The target is a metalloregulator ArsR/SmtB family transcription factor from Cytophagaceae.

Target sequence: MEDEKRVERAAYVLKAVAHPLRIKIIQMLDEHRELNVSTIYKNLNAEQSLISHHLINMRDKGILDIRRSGKNIYYFLVDNAMSEVITCIYKSKVLS

Starting nanobody, numbered sequentially along the chain: QVQLVETGGGSVQAGDSLTLSCAASERLEIFKRFGWYRQVPGKEREPVAALSLWFKDTNYADSVEGRFTISRDNAKNTMYLRMSSLKPEDTAVYYCAAKRFGSTGGEYDYWGQGTQVTVSS

All structures and binding outcomes described here were computed, not measured.

## Step 1: F55Y

The first substitution was F55Y in CDR2, and the result was predicted to bind far more loosely than the starting design, our initial reference. The binder's Phe55 had rested against target Met28, Glu31, His32 and Leu35. The tyrosine variant could not be placed reliably, so I can only infer that the added hydroxyl was hard to accommodate there.

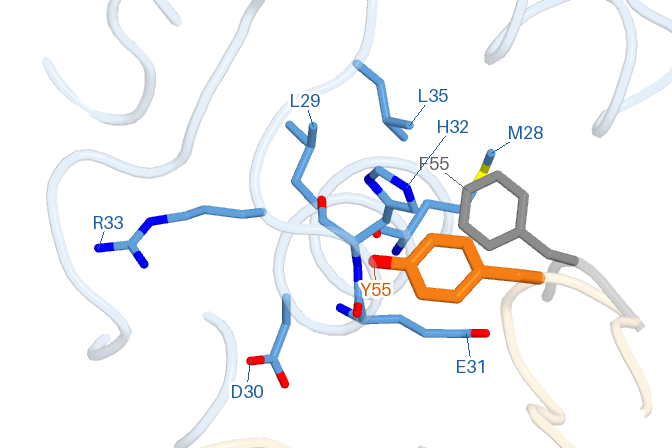
F55Y overlaid on the reference pose near target Met28, Glu31, His32 and Leu35, with the old side chain gray, the new one orange and the target's residues blue. Here and below, any dashes link polar atoms that lie close in one sampled model; the text follows the consensus of the predictions, so the two can differ.

## Step 2: G102L

Against this target, G102L in CDR3 made for a much worse predicted binder. Gly102 had hydrogen-bonded through its backbone to target Asp30 and Ser83, and with leucine no convincing complex emerged. So close a backbone approach probably left little room for a side chain.

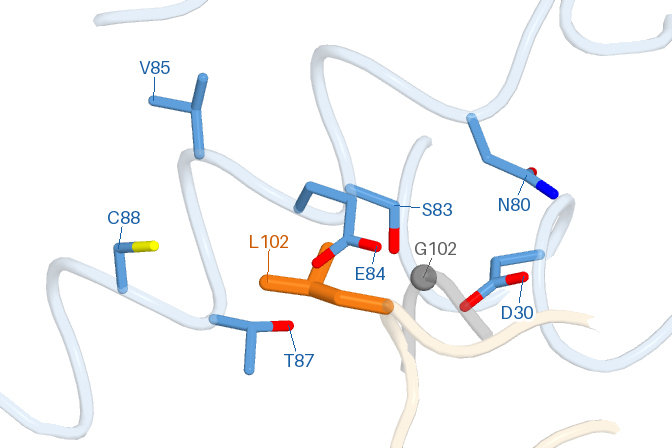
G102L overlaid on the reference pose beside target Asp30, Asn80 and Ser83.

## Step 3: F101L

The binder was changed by F101L, also in CDR3, and severe impairment of predicted binding followed. Phe101 had lain against target Gln27 and Asp30, its backbone hydrogen-bonded to Thr87. The leucine variant had no dependable binding mode, hinting that hydrophobicity alone did not replace the flat ring.

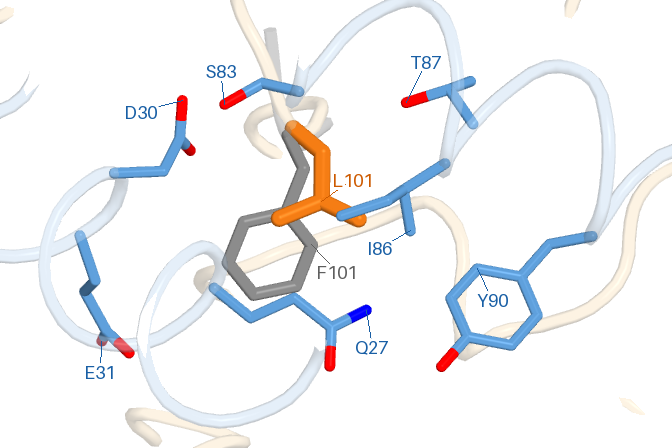
F101L with target Gln27, Asp30, Thr87 and Tyr90.

## Step 4: F55W

My read on F55W is a large loss of predicted affinity. The original ring's fit against target Met28, Glu31, His32 and Leu35 gave way to an uncertain placement. Tryptophan, like tyrosine, is bigger than phenylalanine, which suggested limited space.

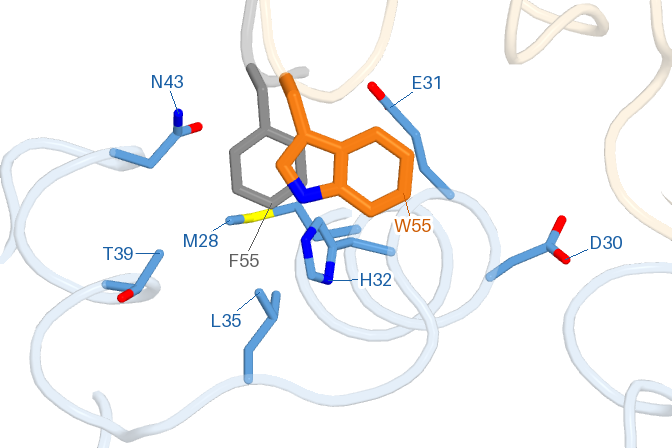
F55W superimposed on the reference pose near target Met28, His32 and Leu35.

## Step 5: F101H

Next came F101H, which was modelled as a far looser binder than the reference. The contacts with target Gln27, Asp30 and Thr87 could no longer be assigned with confidence. Histidine is aromatic, but perhaps too small or polar to stand in for phenylalanine here.

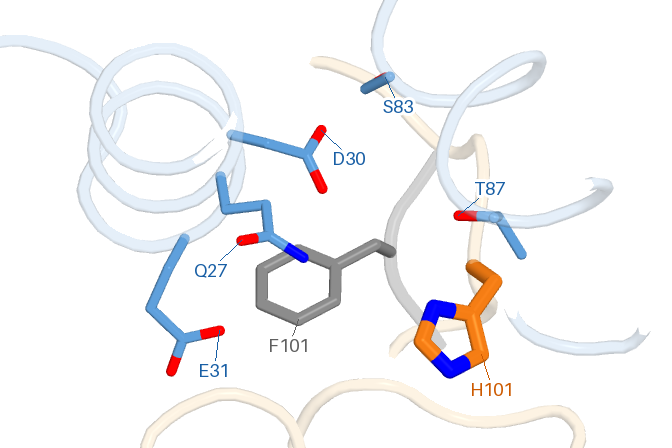
F101H beside target Gln27, Asp30 and Thr87.

## Step 6: F101Q

F101Q made for a much weaker binder in the prediction. Glutamine could in principle hydrogen-bond to target Gln27 or Asp30, where the ring had been, yet no reliable arrangement appeared. Together with leucine and histidine, this pointed to a preference for a broad, nonpolar face.

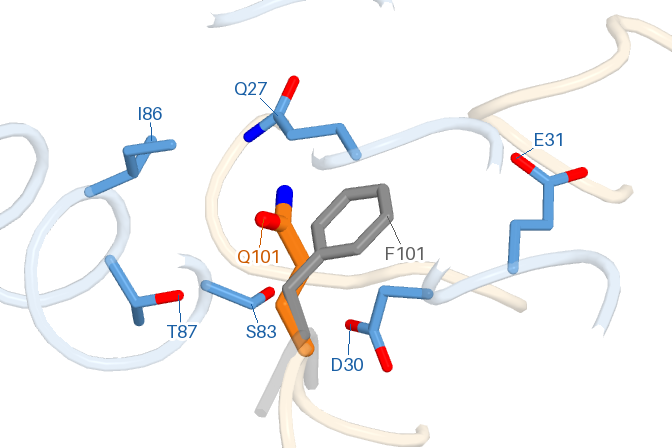
F101Q overlaid on the reference pose near target Gln27, Asp30 and Thr87.

## Step 7: R27N

CDR1 was altered by R27N, and computed binding fell sharply, leaving the starting design as the reference. The binder's Arg27 had hydrogen-bonded to the backbone of target Tyr90 and Ser92 while leaning on Leu95. The variant's placement was unresolved; asparagine was plausibly too short to span that distance.

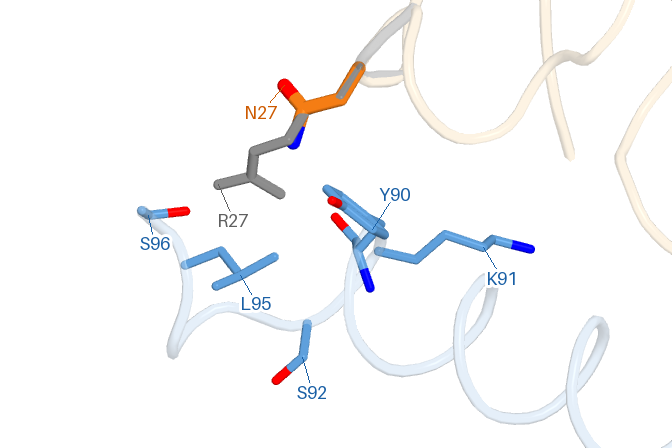
R27N superimposed on the reference pose near target Tyr90, Ser92 and Leu95.

## Step 8: S52R

I read S52R, in CDR2, as a gain in predicted affinity, and it became the new reference. Ser52 had hydrogen-bonded to target Glu31, whereas Arg52 lay against that residue. A longer, positively charged side chain beside a glutamate may offer both more contact surface and favorable electrostatics, although no salt bridge was seen.

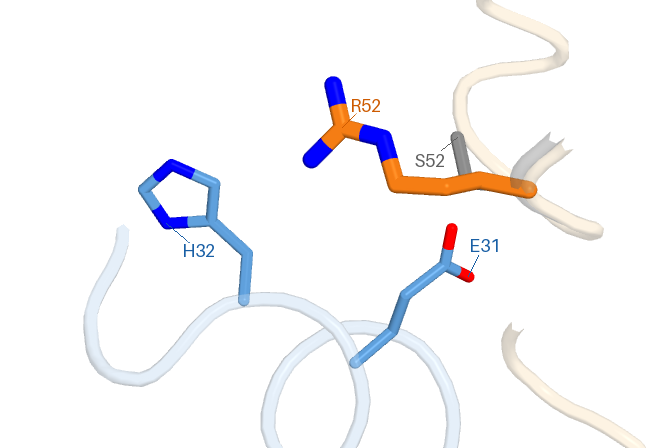
S52R with target Glu31 and His32.

## Step 9: F55L

F55L was evaluated with Arg52 in place, and was predicted to bind about as tightly as the reference. There, Phe55 touched target Met28, Glu31, His32, Leu35 and Thr39. Leu55 kept the His32 contact and made a backbone hydrogen bond to Glu31. Elsewhere, binder Trp54 gained contact with target Glu31, while binder Lys32 lost its hydrogen bond to the target's Asp30 backbone. A smaller hydrophobic residue seemed tolerable, with gains perhaps offsetting losses, but Phe55 was retained.

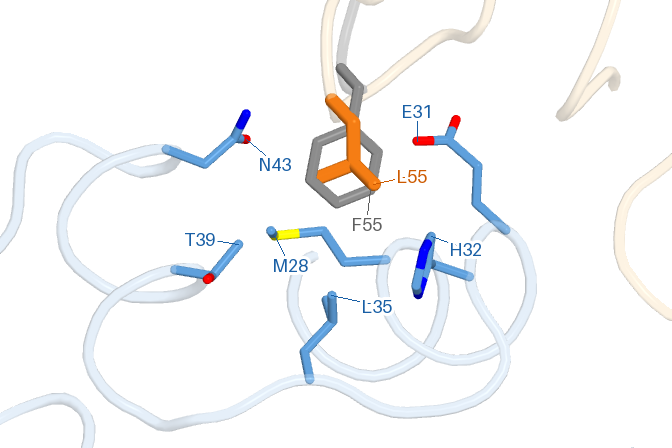
F55L among target Met28, Glu31, His32, Leu35 and Thr39.

## Step 10: G102S

G102S made for a far poorer predicted binder. In the reference, the Gly102 backbone hydrogen-bonded to target Asp30, Asn80 and Ser83; with serine, the complex was poorly defined. Since even this small residue fared like leucine, the loop may depend on glycine's compactness or its unusual backbone freedom.

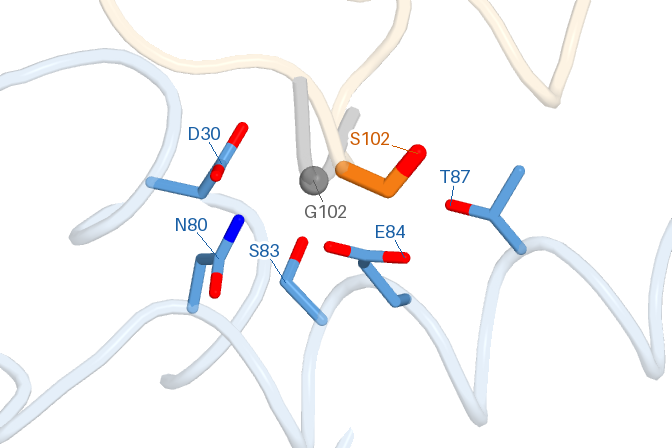
G102S overlaid on the reference pose beside target Asp30, Asn80 and Ser83.

## Step 11: T104I

CDR3 was changed by T104I, with essentially no net effect on predicted binding, and the substitution was not kept. Threonine and isoleucine both only grazed target Asn80. Binder Trp54 gained contact with target Glu31, and binder Phe55 traded its packing there for a backbone hydrogen bond. Position 104 looked too peripheral for extra hydrophobicity to matter.

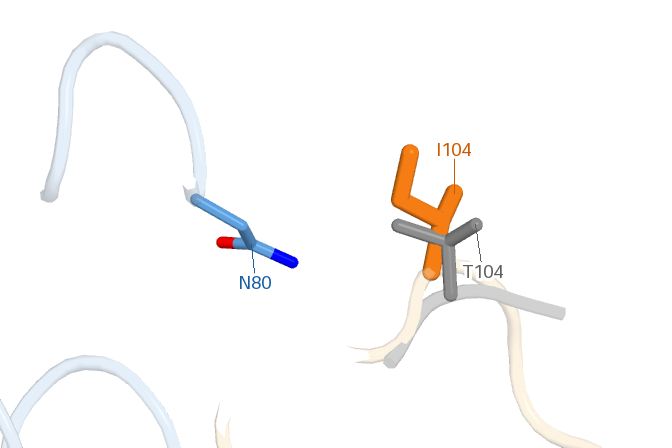
T104I next to target Asn80.

## Step 12: K32R

For K32R in CDR1, my reading is a steep drop in expected affinity. Lys32 had contacted target Asp30 and Glu31, forming a salt bridge with Asp30 and a hydrogen bond to its backbone. Arginine preserved the charge but yielded no trustworthy complex, so the site probably also selects for the shape of lysine's compact amino group.

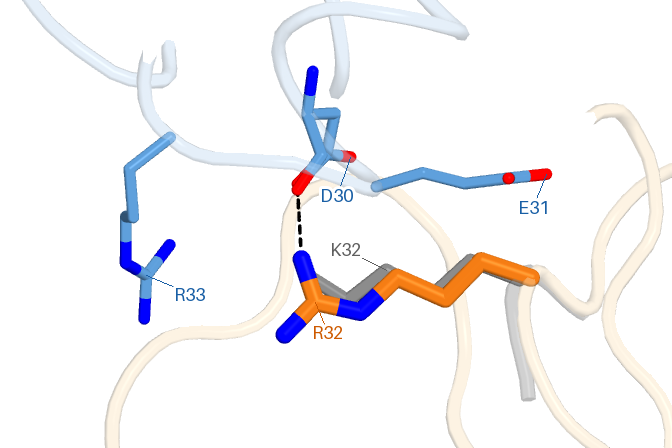
K32R with target Asp30, Glu31 and Arg33.

## Step 13: F101L with Arg52

F101L was tried again, now on the S52R background, and was predicted to bind more loosely than the reference. Leu101 preserved the contacts with target Gln27 and Asp30 and the backbone hydrogen bond to Thr87, and also reached Tyr90. Binder Arg100 gained contact with target Thr87.

However, binder Trp54 lost its hydrogen bonds to target Gln27 and Asn43, and binder Gly102 lost its bond to target Ser83. I suspect the phenyl ring helps seat both CDR2 and CDR3, a role its immediate contacts would not reveal.

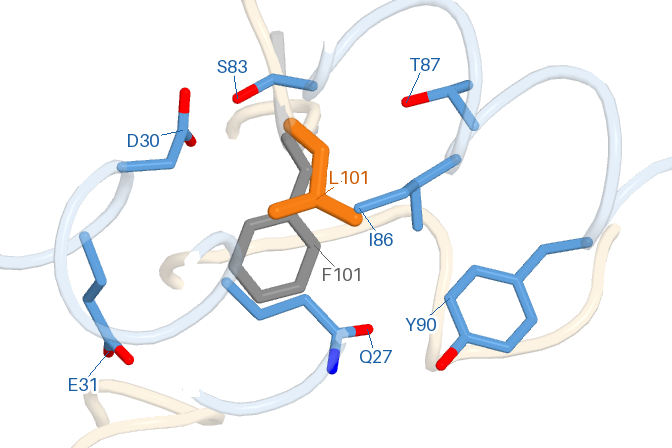
F101L near target Gln27, Asp30, Ser83, Thr87 and Tyr90.

## Step 14: L53R

L53R in CDR2 made for a better predicted binder and joined S52R in the reference. Leu53 had contributed only a backbone hydrogen bond to target Glu31. Arg53 kept it and added a hydrogen bond to target Gln27. Putting an idle side chain to use apparently outweighed the loss of the bond between binder Lys32 and the target's Asp30 backbone.

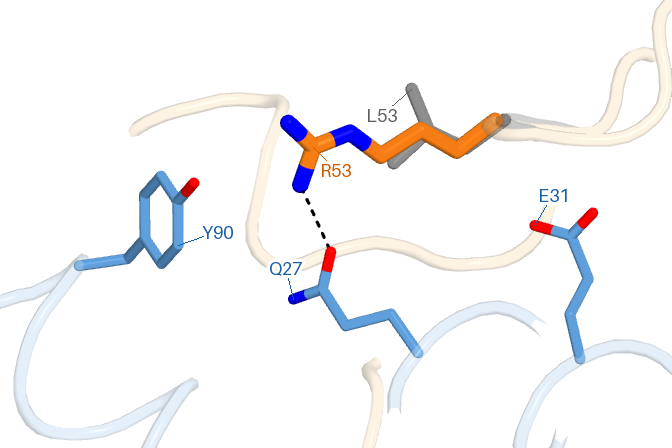
L53R with target Gln27, Glu31 and Tyr90.

## Step 15: R100L

The binder was changed by R100L in CDR3, and predicted binding improved, so this too was carried forward. Arg100 had formed a salt bridge with target Glu84 in the starting design, but by now scarcely reached it. Leu100 instead brushed target Thr87 and Lys91.

In CDR1, Arg27 exchanged a hydrogen bond to target Ser96 for one to the Leu95 backbone, and binder Glu26 lost contact with target Lys91. These contacts do not clearly explain the gain, though removing a positive charge near Lys91 may have helped.

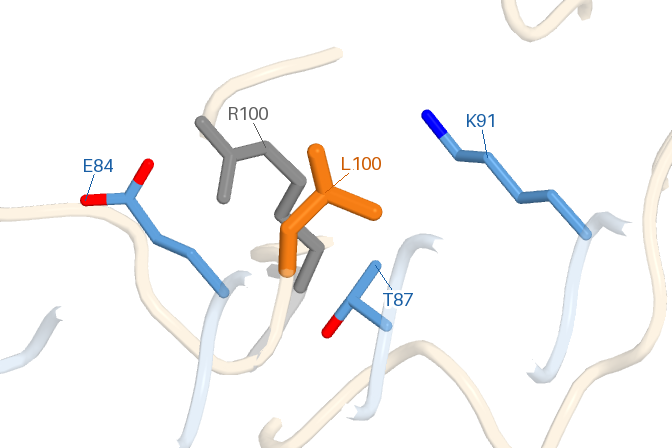
R100L beside target Glu84, Thr87 and Lys91.

## Step 16: F55H

My read on F55H is a loss of modelled affinity. His55 kept phenylalanine's contacts with target Met28, His32 and Leu35 and its backbone bond to Glu31. It added a hydrogen bond to Glu31 but no longer reached Thr39. The new bond probably did not repay the cost of putting a polar ring against methionine and leucine.

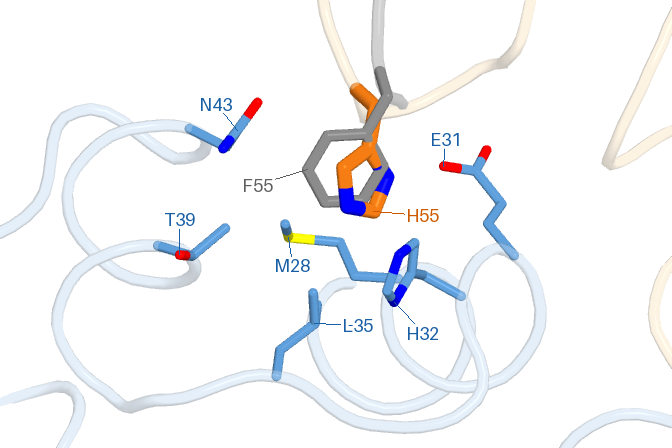
F55H among target Met28, Glu31, His32, Leu35 and Thr39.

## Step 17: T104N

With T104N, the binder was computed to hold the target about as tightly as the reference, which stayed unchanged. Asn104 hydrogen-bonded to target Asn80, which threonine had only skimmed. At the edge of an interface, such a bond may merely replace one with water.

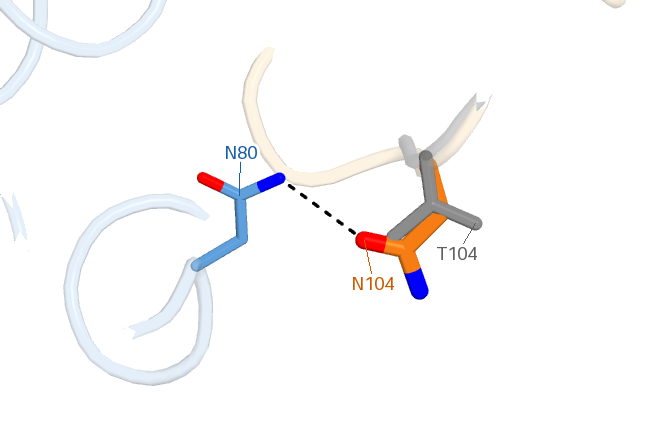
T104N next to target Asn80.

## Step 18: W54E

W54E in CDR2 made for a far worse binder in the model. Trp54 had spread across target Lys24, Gln27, Met28, Glu31 and Leu44, and hydrogen-bonded to Gln27. Glu54 retained only the Met28 and Glu31 contacts and the backbone bond to Glu31, while binder Phe55 lost its own backbone bond to that residue. Losing the large indole surface and bringing a negative charge close to target Glu31 were probably both costly.

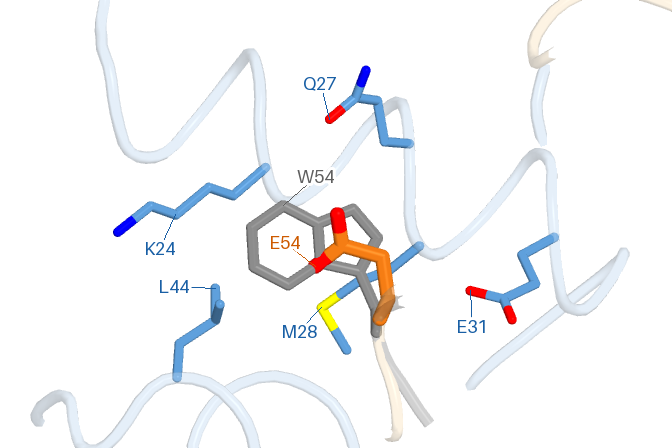
W54E with target Lys24, Gln27, Met28, Glu31 and Leu44.

## The final design

The best design was the one from step 15, carrying S52R, L53R and R100L, and it was predicted to bind far better than the starting nanobody, with a confidently modelled interface.

Final sequence: QVQLVETGGGSVQAGDSLTLSCAASERLEIFKRFGWYRQVPGKEREPVAALRRWFKDTNYADSVEGRFTISRDNAKNTMYLRMSSLKPEDTAVYYCAAKLFGSTGGEYDYWGQGTQVTVSS

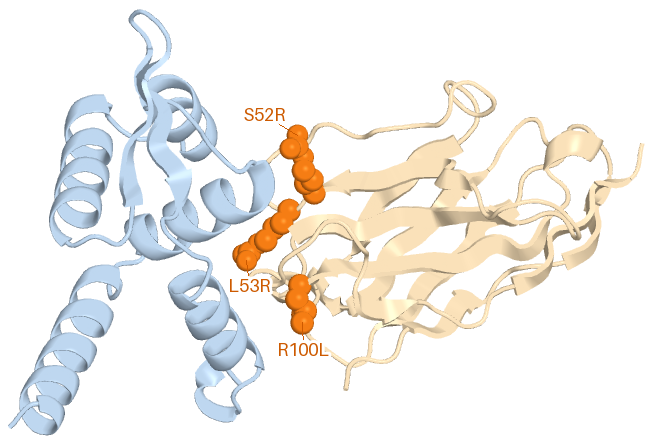
The whole final complex, with the target pale blue, the binder pale orange and the side chains that differ from the start as orange spheres.

## What this target wants from a binder

The predictions favored a binder built around the target's helical stretch at Gln27, Met28, Asp30 and Glu31. In CDR2, that meant arginines at 52 and 53, a broad tryptophan at 54, and a hydrophobic residue no larger than phenylalanine at 55. In CDR3, they favored phenylalanine at 101, glycine at 102 and leucine over arginine at 100, while position 104 was indifferent to the substitutions tried. In CDR1, they favored keeping Lys32 against target Asp30, and the long Arg27 reaching the target's backbone near Tyr90.

On the binder, the predictions argued against larger or more polar rings at 55, an acid at 54, replacing the phenyl ring at 101, adding a side chain at 102, or shortening residue 27. Even conservative substitutions such as F55Y and K32R carried large predicted penalties, whereas the gains came where the original side chain had made little contact.